Biochemist: The target is a HIT domain-containing protein from the Parcubacteria group: MDCIFCKIIAGEIPCHKVIENDQILAFLDIGPVSVGHTLFVPKRHAENLAVGSVEEAVDLMKAVYTTAPAIMKAVGASGYNLGMNHGLAAGQDVFHTHLHLMPRVDGVERAFVKMHPTQEELAKVAVKIRAEIAV

The starting minibinder is: SRAELMQGLFQEMMDAAQRAHARIRREPGYSLNSPPARRGLREFNRIFDRAERRLERALAELAKQ

Predicted structure:
């Protein structure tokens, strides 16, 4: 299987996990546009949302809904952008359904320029988010 | 098309979640287990249930064509 997200789900490639249930894995983007930039990924491989089931779309959004407040609190954000690139023309670069959650702070211009945090910095952010989920 | 219907449902759900979280975030004493957070979750579940039923009906109608 050549899909990098499938390898992450299988544990073949490490990630900075935020949340996981039977249907969804969420982990930090390693080239984030903001602190706490998180990818939500259905565990079943489908190239995009349109070829997946309605149930999978609902499961994805439920995970986002329950997790976003913890992400915002952990990183001090007051809101977030949600994004999904569908198809090559829209800039999809990994053909496994994934939703971007990009935390945003009031009064800071929304940028889409990637940051380059260290693995240690990412690990600390993931720990802070998971701590907020547990409460 | 199916793609368009799925995208529409997803966008509706994303918009609803962002609106609910914006309201909850502004509440005094906000926490994940606070009354505003519980109200938001109940509202979210109702919106999702209605949107899912609408989508399933629309997909069934599309399949007849």
């Amino acid at each position: 299987m050549d899909c990098i997200f499938c390898k992450i789900i299988a544990g073949e490639i490490p990630c900075h996990k935020v949340i996981e249930n039977d249907q969804i894995l969420a982990f930090l983007d390693i080239g984030p546009v903001s602190v706490g930039h998180t990818l939500f990924v259905p565990k079943r491989h489908a190239e995009n949302l349109a070829v997946g089931s309605v149930e999978e779309a609902v499961d994805l959004m439920k995970a986002v809904y329950t997790t976003a407040p913890a992400i915002m609190k952990a990183v001090g954000a007051s809101g977030y952008n949600l994004g999904m690139n569908h198809g090559l023309a829209a800039g999809q670069d990994v053909f496994h359904t994934h939703l971007h959650l990009m935390p945003r702070v009031d009064g800071v211009e929304r940028a889409f320029v990637k940051m380059h945090p260290t693995q240690e910095e990412l690990a600390k952010v993931a720990v802070k988010i998971r701590a907020e989920i547990a409460v | 098309s199916r793609a368009e219907l799925m995208q529409g449902l997803f966008q509706e759900m994303m918009d609803a979640a962002q609106r609910a979280h914006a309201r909850i975030r502004r509440e005094p004493g906000y926490s994940l287990n606070s009354p505003p957070a519980r109200r938001g979750l109940r509202e979210f579940n109702r919106i999702f249930d209605r949107a899912e039923r609408r989508l399933e009906r629309a997909l069934a109608e599309l399949a007849k064509q």

Structural biologist: All structures and binding changes here are computed predictions, not measurements.

Biochemist: If we swap in p.Leu9Phe/p.Met13Tyr/p.Glu56Arg, does the binder hold on differently?

Structural biologist: Yes, it is predicted to hold better and becomes the current lead. Leu9 only grazes target Val54, whereas Phe9 rests against Val58 and Met61. Tyr13 reaches beyond target Met61 to Val64, Tyr65 and Leu82, adding hydrogen bonds to the backbone. Arg56 forms a salt bridge with target Glu55, which glutamate cannot. Their individual contributions are unresolved.

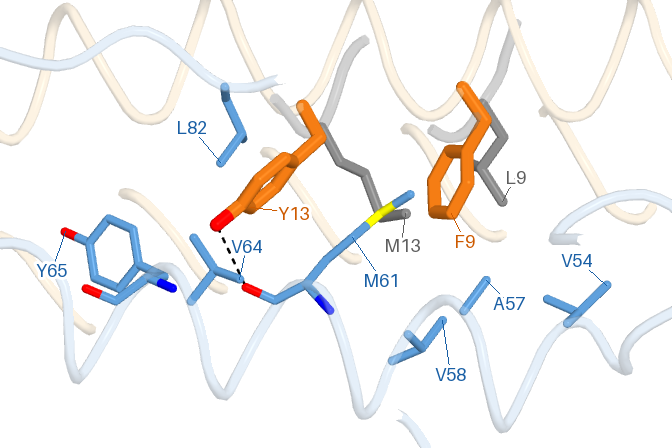
Edits p.Leu9Phe/p.Met13Tyr, with old side chains gray, new ones orange, and target residues including Val58, Met61 and Tyr65 blue. Here and below, any dashes link polar atoms that lie close in one sampled model; the text goes by what most predictions agree on, which may be fewer bonds.

Biochemist: Should p.Ala20Ile be avoided?

Structural biologist: No, it greatly boosts predicted binding and is carried forward. Both side chains meet target Tyr65, but the larger isoleucine probably covers the ring better. Elsewhere, binder Leu32 gains contact with target Lys73, and binder Asp49 pairs with target Lys62.

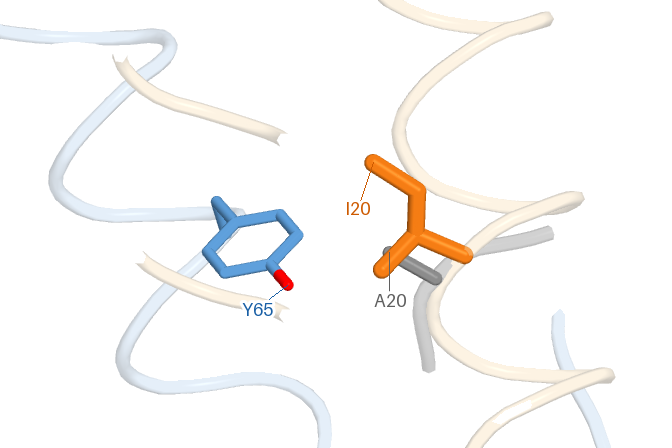
Edit p.Ala20Ile beside target Tyr65.

Biochemist: Does p.Asn33Trp reduce affinity?

Structural biologist: Yes, modelled affinity decreases, so Asn33 stays. This binder loop residue hydrogen-bonds to the backbone of target Val135. Tryptophan merely leans against Val135, apparently a poor exchange.

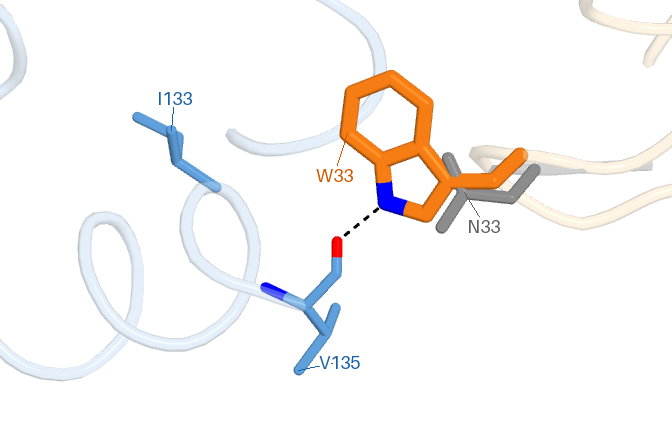
Edit p.Asn33Trp near target Ile133 and Val135.

Biochemist: After p.His21Tyr, does binding go down?

Structural biologist: Yes, predicted binding falls sharply. Binder His21 nestles among target Tyr65, Pro69 and Tyr80, hydrogen-bonding to Tyr80 and the Tyr65 backbone. The variant cannot be placed reliably, so I can only infer that tyrosine is too long for this niche.

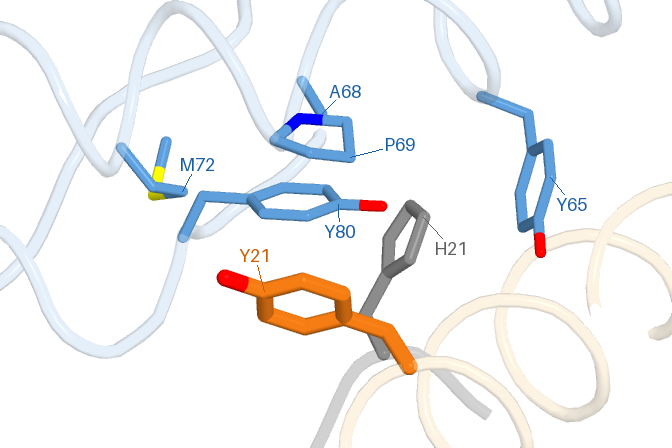
Edit p.His21Tyr among target Tyr65, Pro69 and Tyr80.

Biochemist: With p.Met6Glu/p.Tyr13Phe/p.Met14Gln, does the binder's hold change?

Structural biologist: Yes, its expected hold is far weaker. Glu6 loses methionine's contact with target Leu49, Phe13 lacks tyrosine's hydrogen bonds, and Gln14 sets an amide against target Leu82. Polar groups probably suit this greasy surface badly, though no edit is isolated.

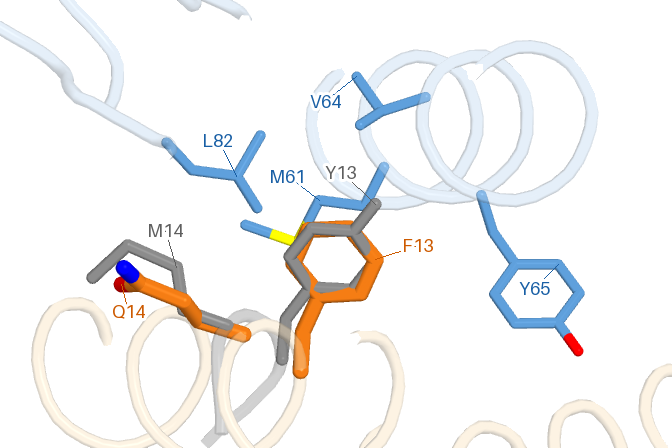
Edits p.Tyr13Phe/p.Met14Gln near target Met61, Val64 and Leu82.

Biochemist: Should we avoid p.Phe10Met/p.Tyr13Leu/p.Leu41Gln?

Structural biologist: No, computed binding improves, making this the current lead. Met10 keeps target Met61 but trades Gly83, Met84 and Leu99 for Leu49 and Ala57. Leu13 retains only target Met61, while Gln41, like leucine, lies against target Tyr65. Binder Met14 gains target Met61, and binder Ala17's backbone bonds to target Tyr80. Smaller side chains may let the first helix settle differently, offsetting Tyr13's lost hydrogen bonds.

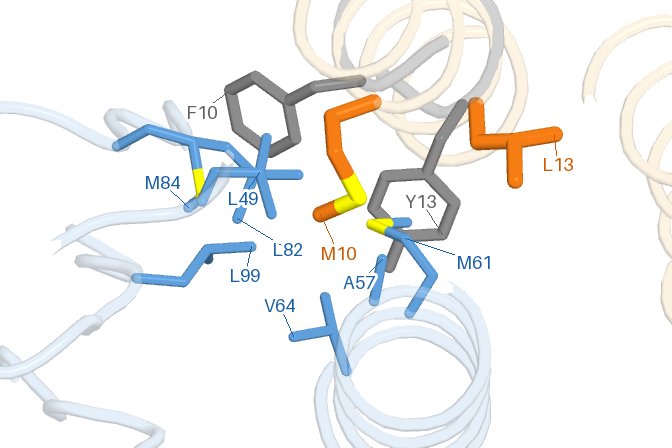
Edits p.Phe10Met/p.Tyr13Leu near target Leu49, Ala57 and Met61.

Biochemist: Does p.Phe9Tyr/p.Met14Gly/p.Arg56Met lower affinity?

Structural biologist: Yes, predicted affinity decreases. Binder Met14 fits against target Met61, Leu82, Met84 and Leu99; glycine nearly vacates that patch and also favors helices less. Tyr9 loses target Val58, and Met56 loses the salt bridge. I suspect the glycine most, but the edits come together.

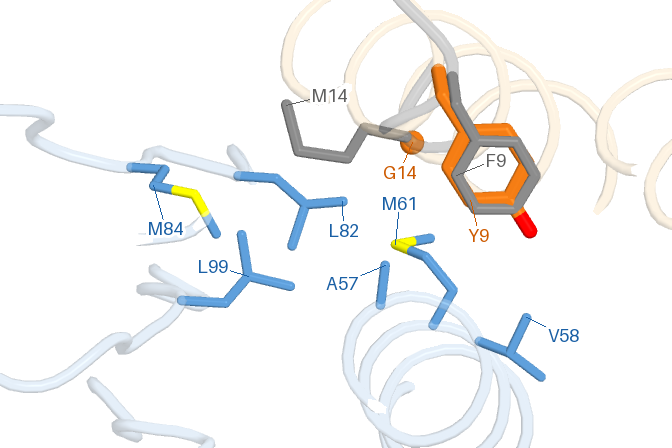
Edits p.Phe9Tyr/p.Met14Gly near target Val58, Met61, Leu82 and Met84.

Biochemist: Does binding fall after p.Phe48Leu?

Structural biologist: No, it is predicted to stay about level, and the current lead stands. Leucine, on the binder's second helix, keeps target Val58 and Lys62 but loses Met61. Binder Phe44 picks up that contact, perhaps compensating.

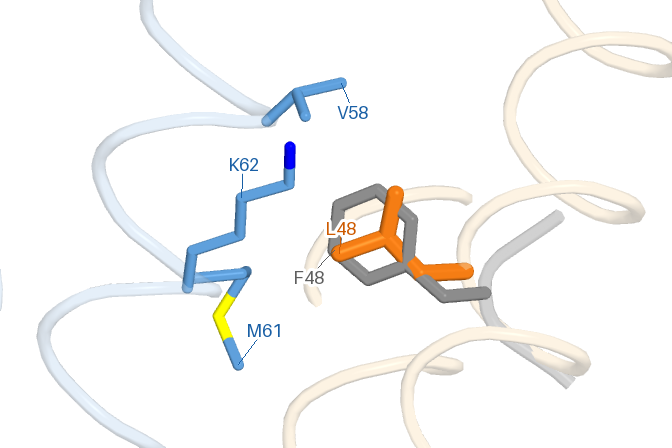
Edit p.Phe48Leu beside target Val58, Met61 and Lys62.

Biochemist: If we introduce p.Ile24Met/p.Tyr30Leu/p.Leu32Trp, is the hold any different?

Structural biologist: Yes, the modelled hold weakens. Binder position 24 hardly reaches target Tyr65 either way. In the loop, Trp32 meets target Thr66 instead of Pro69 and Lys73, while Leu30 takes up Lys73. Losing leucine's fit against target Pro69 may be the cost, though that is not isolated.

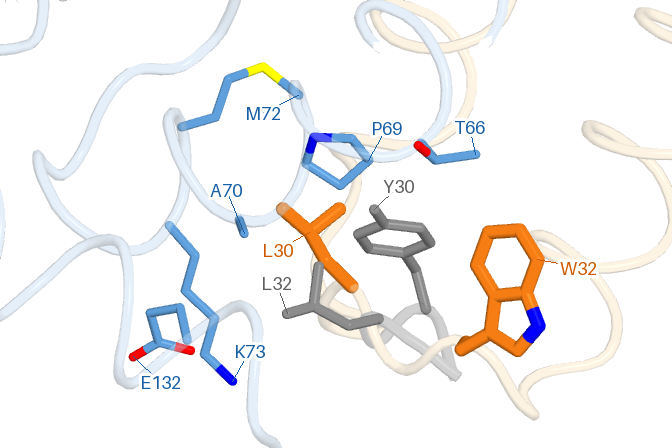
Edits p.Tyr30Leu/p.Leu32Trp near target Thr66, Pro69 and Lys73.

Biochemist: Should p.Arg56Val be avoided?

Structural biologist: Not necessarily; it is predicted to be neutral, though it isn't carried forward. Valine gives up arginine's contact with target Val54 and its salt bridge to Glu55, suggesting that neither contributes much here.

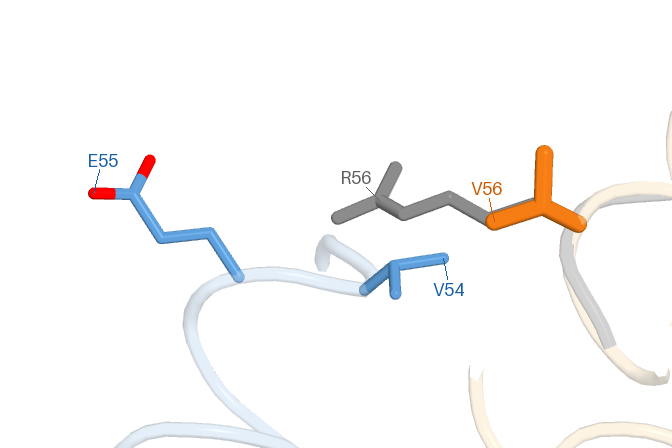
Edit p.Arg56Val near target Val54 and Glu55.

Biochemist: Does p.Leu55Met reduce affinity?

Structural biologist: No, computed affinity seems steady, and Leu55 stays. Either side chain gives target Val54 a similarly sized hydrophobic partner.

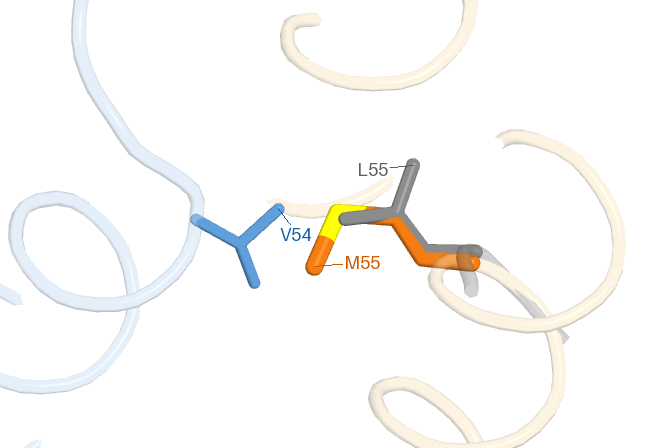
Edit p.Leu55Met beside target Val54.

Biochemist: After p.Arg2Leu/p.Ala17Ile/p.Arg56Trp, does binding decline?

Structural biologist: Yes, predicted binding drops steeply. Leu2 cannot make arginine's hydrogen bonds to the backbone of target Ala50 and Gly52. Ile17 brings bulk against target Met61, Val64 and Tyr65 and loses the backbone bond to Tyr80. Either could matter. Trp56 loses the salt bridge, which already looks dispensable.

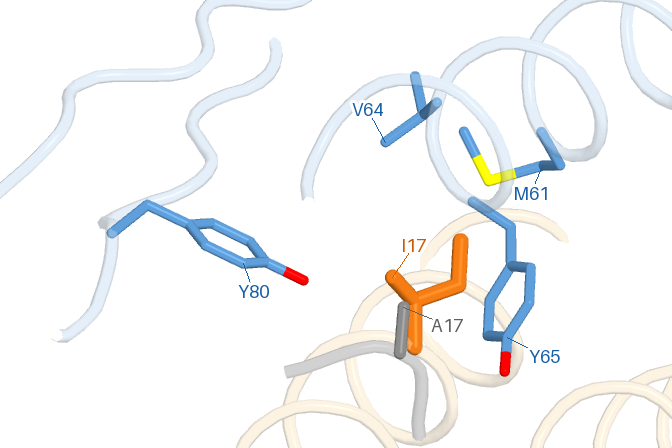
Edit p.Ala17Ile among target Met61, Val64, Tyr65 and Tyr80.

Biochemist: Does swapping in p.Ala17Lys/p.Gln18Met/p.Phe44Ile alter the hold?

Structural biologist: Yes, the expected hold is much poorer. In the current lead, Ala17 and Phe44 touch target Tyr65, and Gln18 lies along target Tyr80 and Leu82. The variant has no trustworthy placement, so its contacts are unknown. A long, charged lysine in alanine's space is one plausible cause.

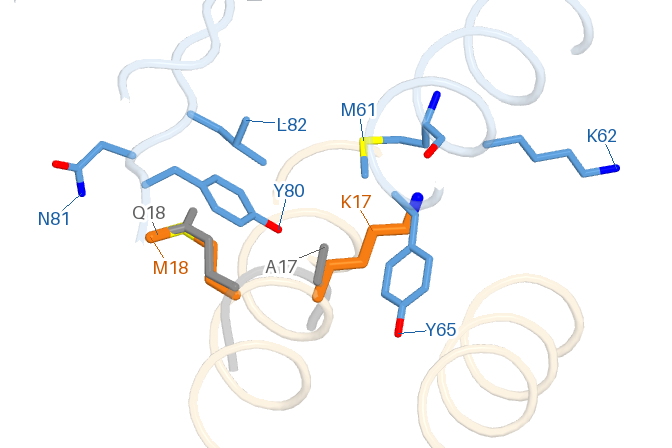
Edits p.Ala17Lys/p.Gln18Met, overlaid on the current lead's pose, near target Tyr65, Tyr80 and Leu82.

Biochemist: Should we avoid p.Leu13Met/p.Ile24Val/p.Phe48Leu?

Structural biologist: Not necessarily; predicted binding is about the same, so the current lead remains. Met13 keeps leucine's contact with target Met61, and Val24 sheds only a marginal touch. As Leu48 leaves target Met61, binder Phe44 again steps in.

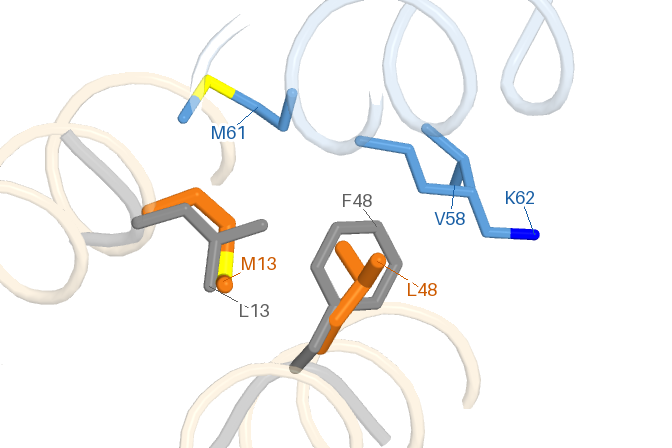
Edits p.Leu13Met/p.Phe48Leu beside target Val58, Met61 and Lys62.

Biochemist: Does p.Gln7Ile/p.Ala17Phe/p.Leu32Met lower affinity?

Structural biologist: Yes, modelled affinity decreases greatly. Ile7 gains target His86, and Met32 exchanges target Lys73 for Ala70. Phe17 touches more of the target than alanine but loses the backbone bond to Tyr80. Target Tyr65 also loses its contact with binder Ile20 and its hydrogen bond with binder His21. The ring may wedge the helix away, fitting the other variants that enlarge position 17, although each carries additional edits.

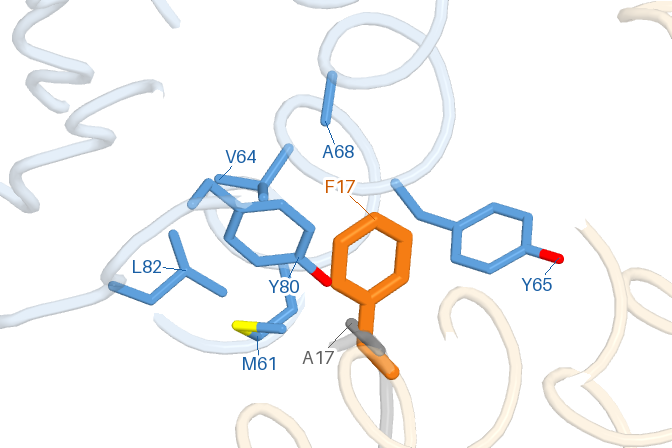
Edit p.Ala17Phe among target Tyr65, Ala68, Tyr80 and Leu82.

Biochemist: After p.Gln41Arg, does binding go down?

Structural biologist: No, predicted binding stays level, and Gln41 remains. Both residues lie against target Tyr65, as leucine does, suggesting a tolerant position.

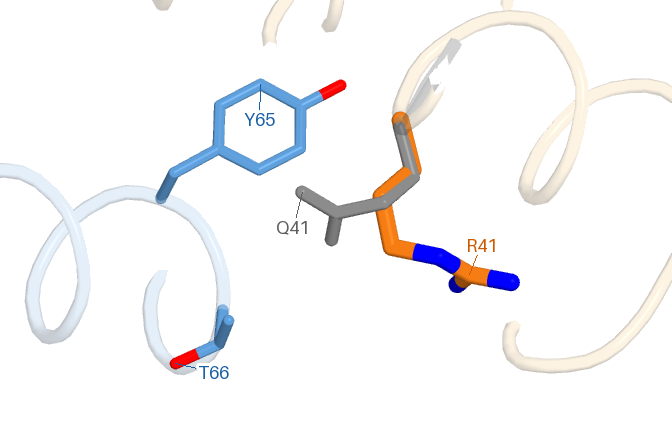
Edit p.Gln41Arg near target Tyr65 and Thr66.

Biochemist: Which variant ranks highest overall?

Structural biologist: The one carrying p.Leu9Phe/p.Phe10Met/p.Met13Leu/p.Ala20Ile/p.Leu41Gln/p.Glu56Arg relative to the start, which it far exceeds in predicted binding: SRAELMQGFMQELMDAAQRIHARIRREPGYSLNSPPARRGQREFNRIFDRAERRLRRALAELAKQ

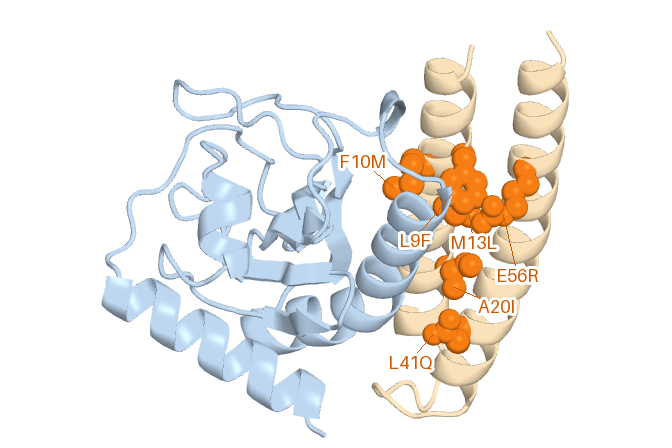
The final complex, with the target pale blue, the binder pale orange and side chains that differ from the start as orange spheres.

Biochemist: What does this target want from a binder?

Structural biologist: The predictions favor hydrophobic side chains at binder positions 6, 9, 10, 13 and 14, covering the target's surface around Leu49, Val58, Met61 and Leu82. Around target Tyr65 and Tyr80, they favor a small Ala17, a larger hydrophobic Ile20 and a hydrogen-bonding His21. Binder Asn33, and possibly Arg2, supply useful bonds to the target's backbone. Binder positions 41, 48, 55 and 56 tolerate the single edits described.

They disfavor tyrosine at binder position 21 and tryptophan at 33. On the less certain evidence of combined edits, they also disfavor bulk at 17, polar residues at 6 and 14, glycine at 14, and replacing Leu32.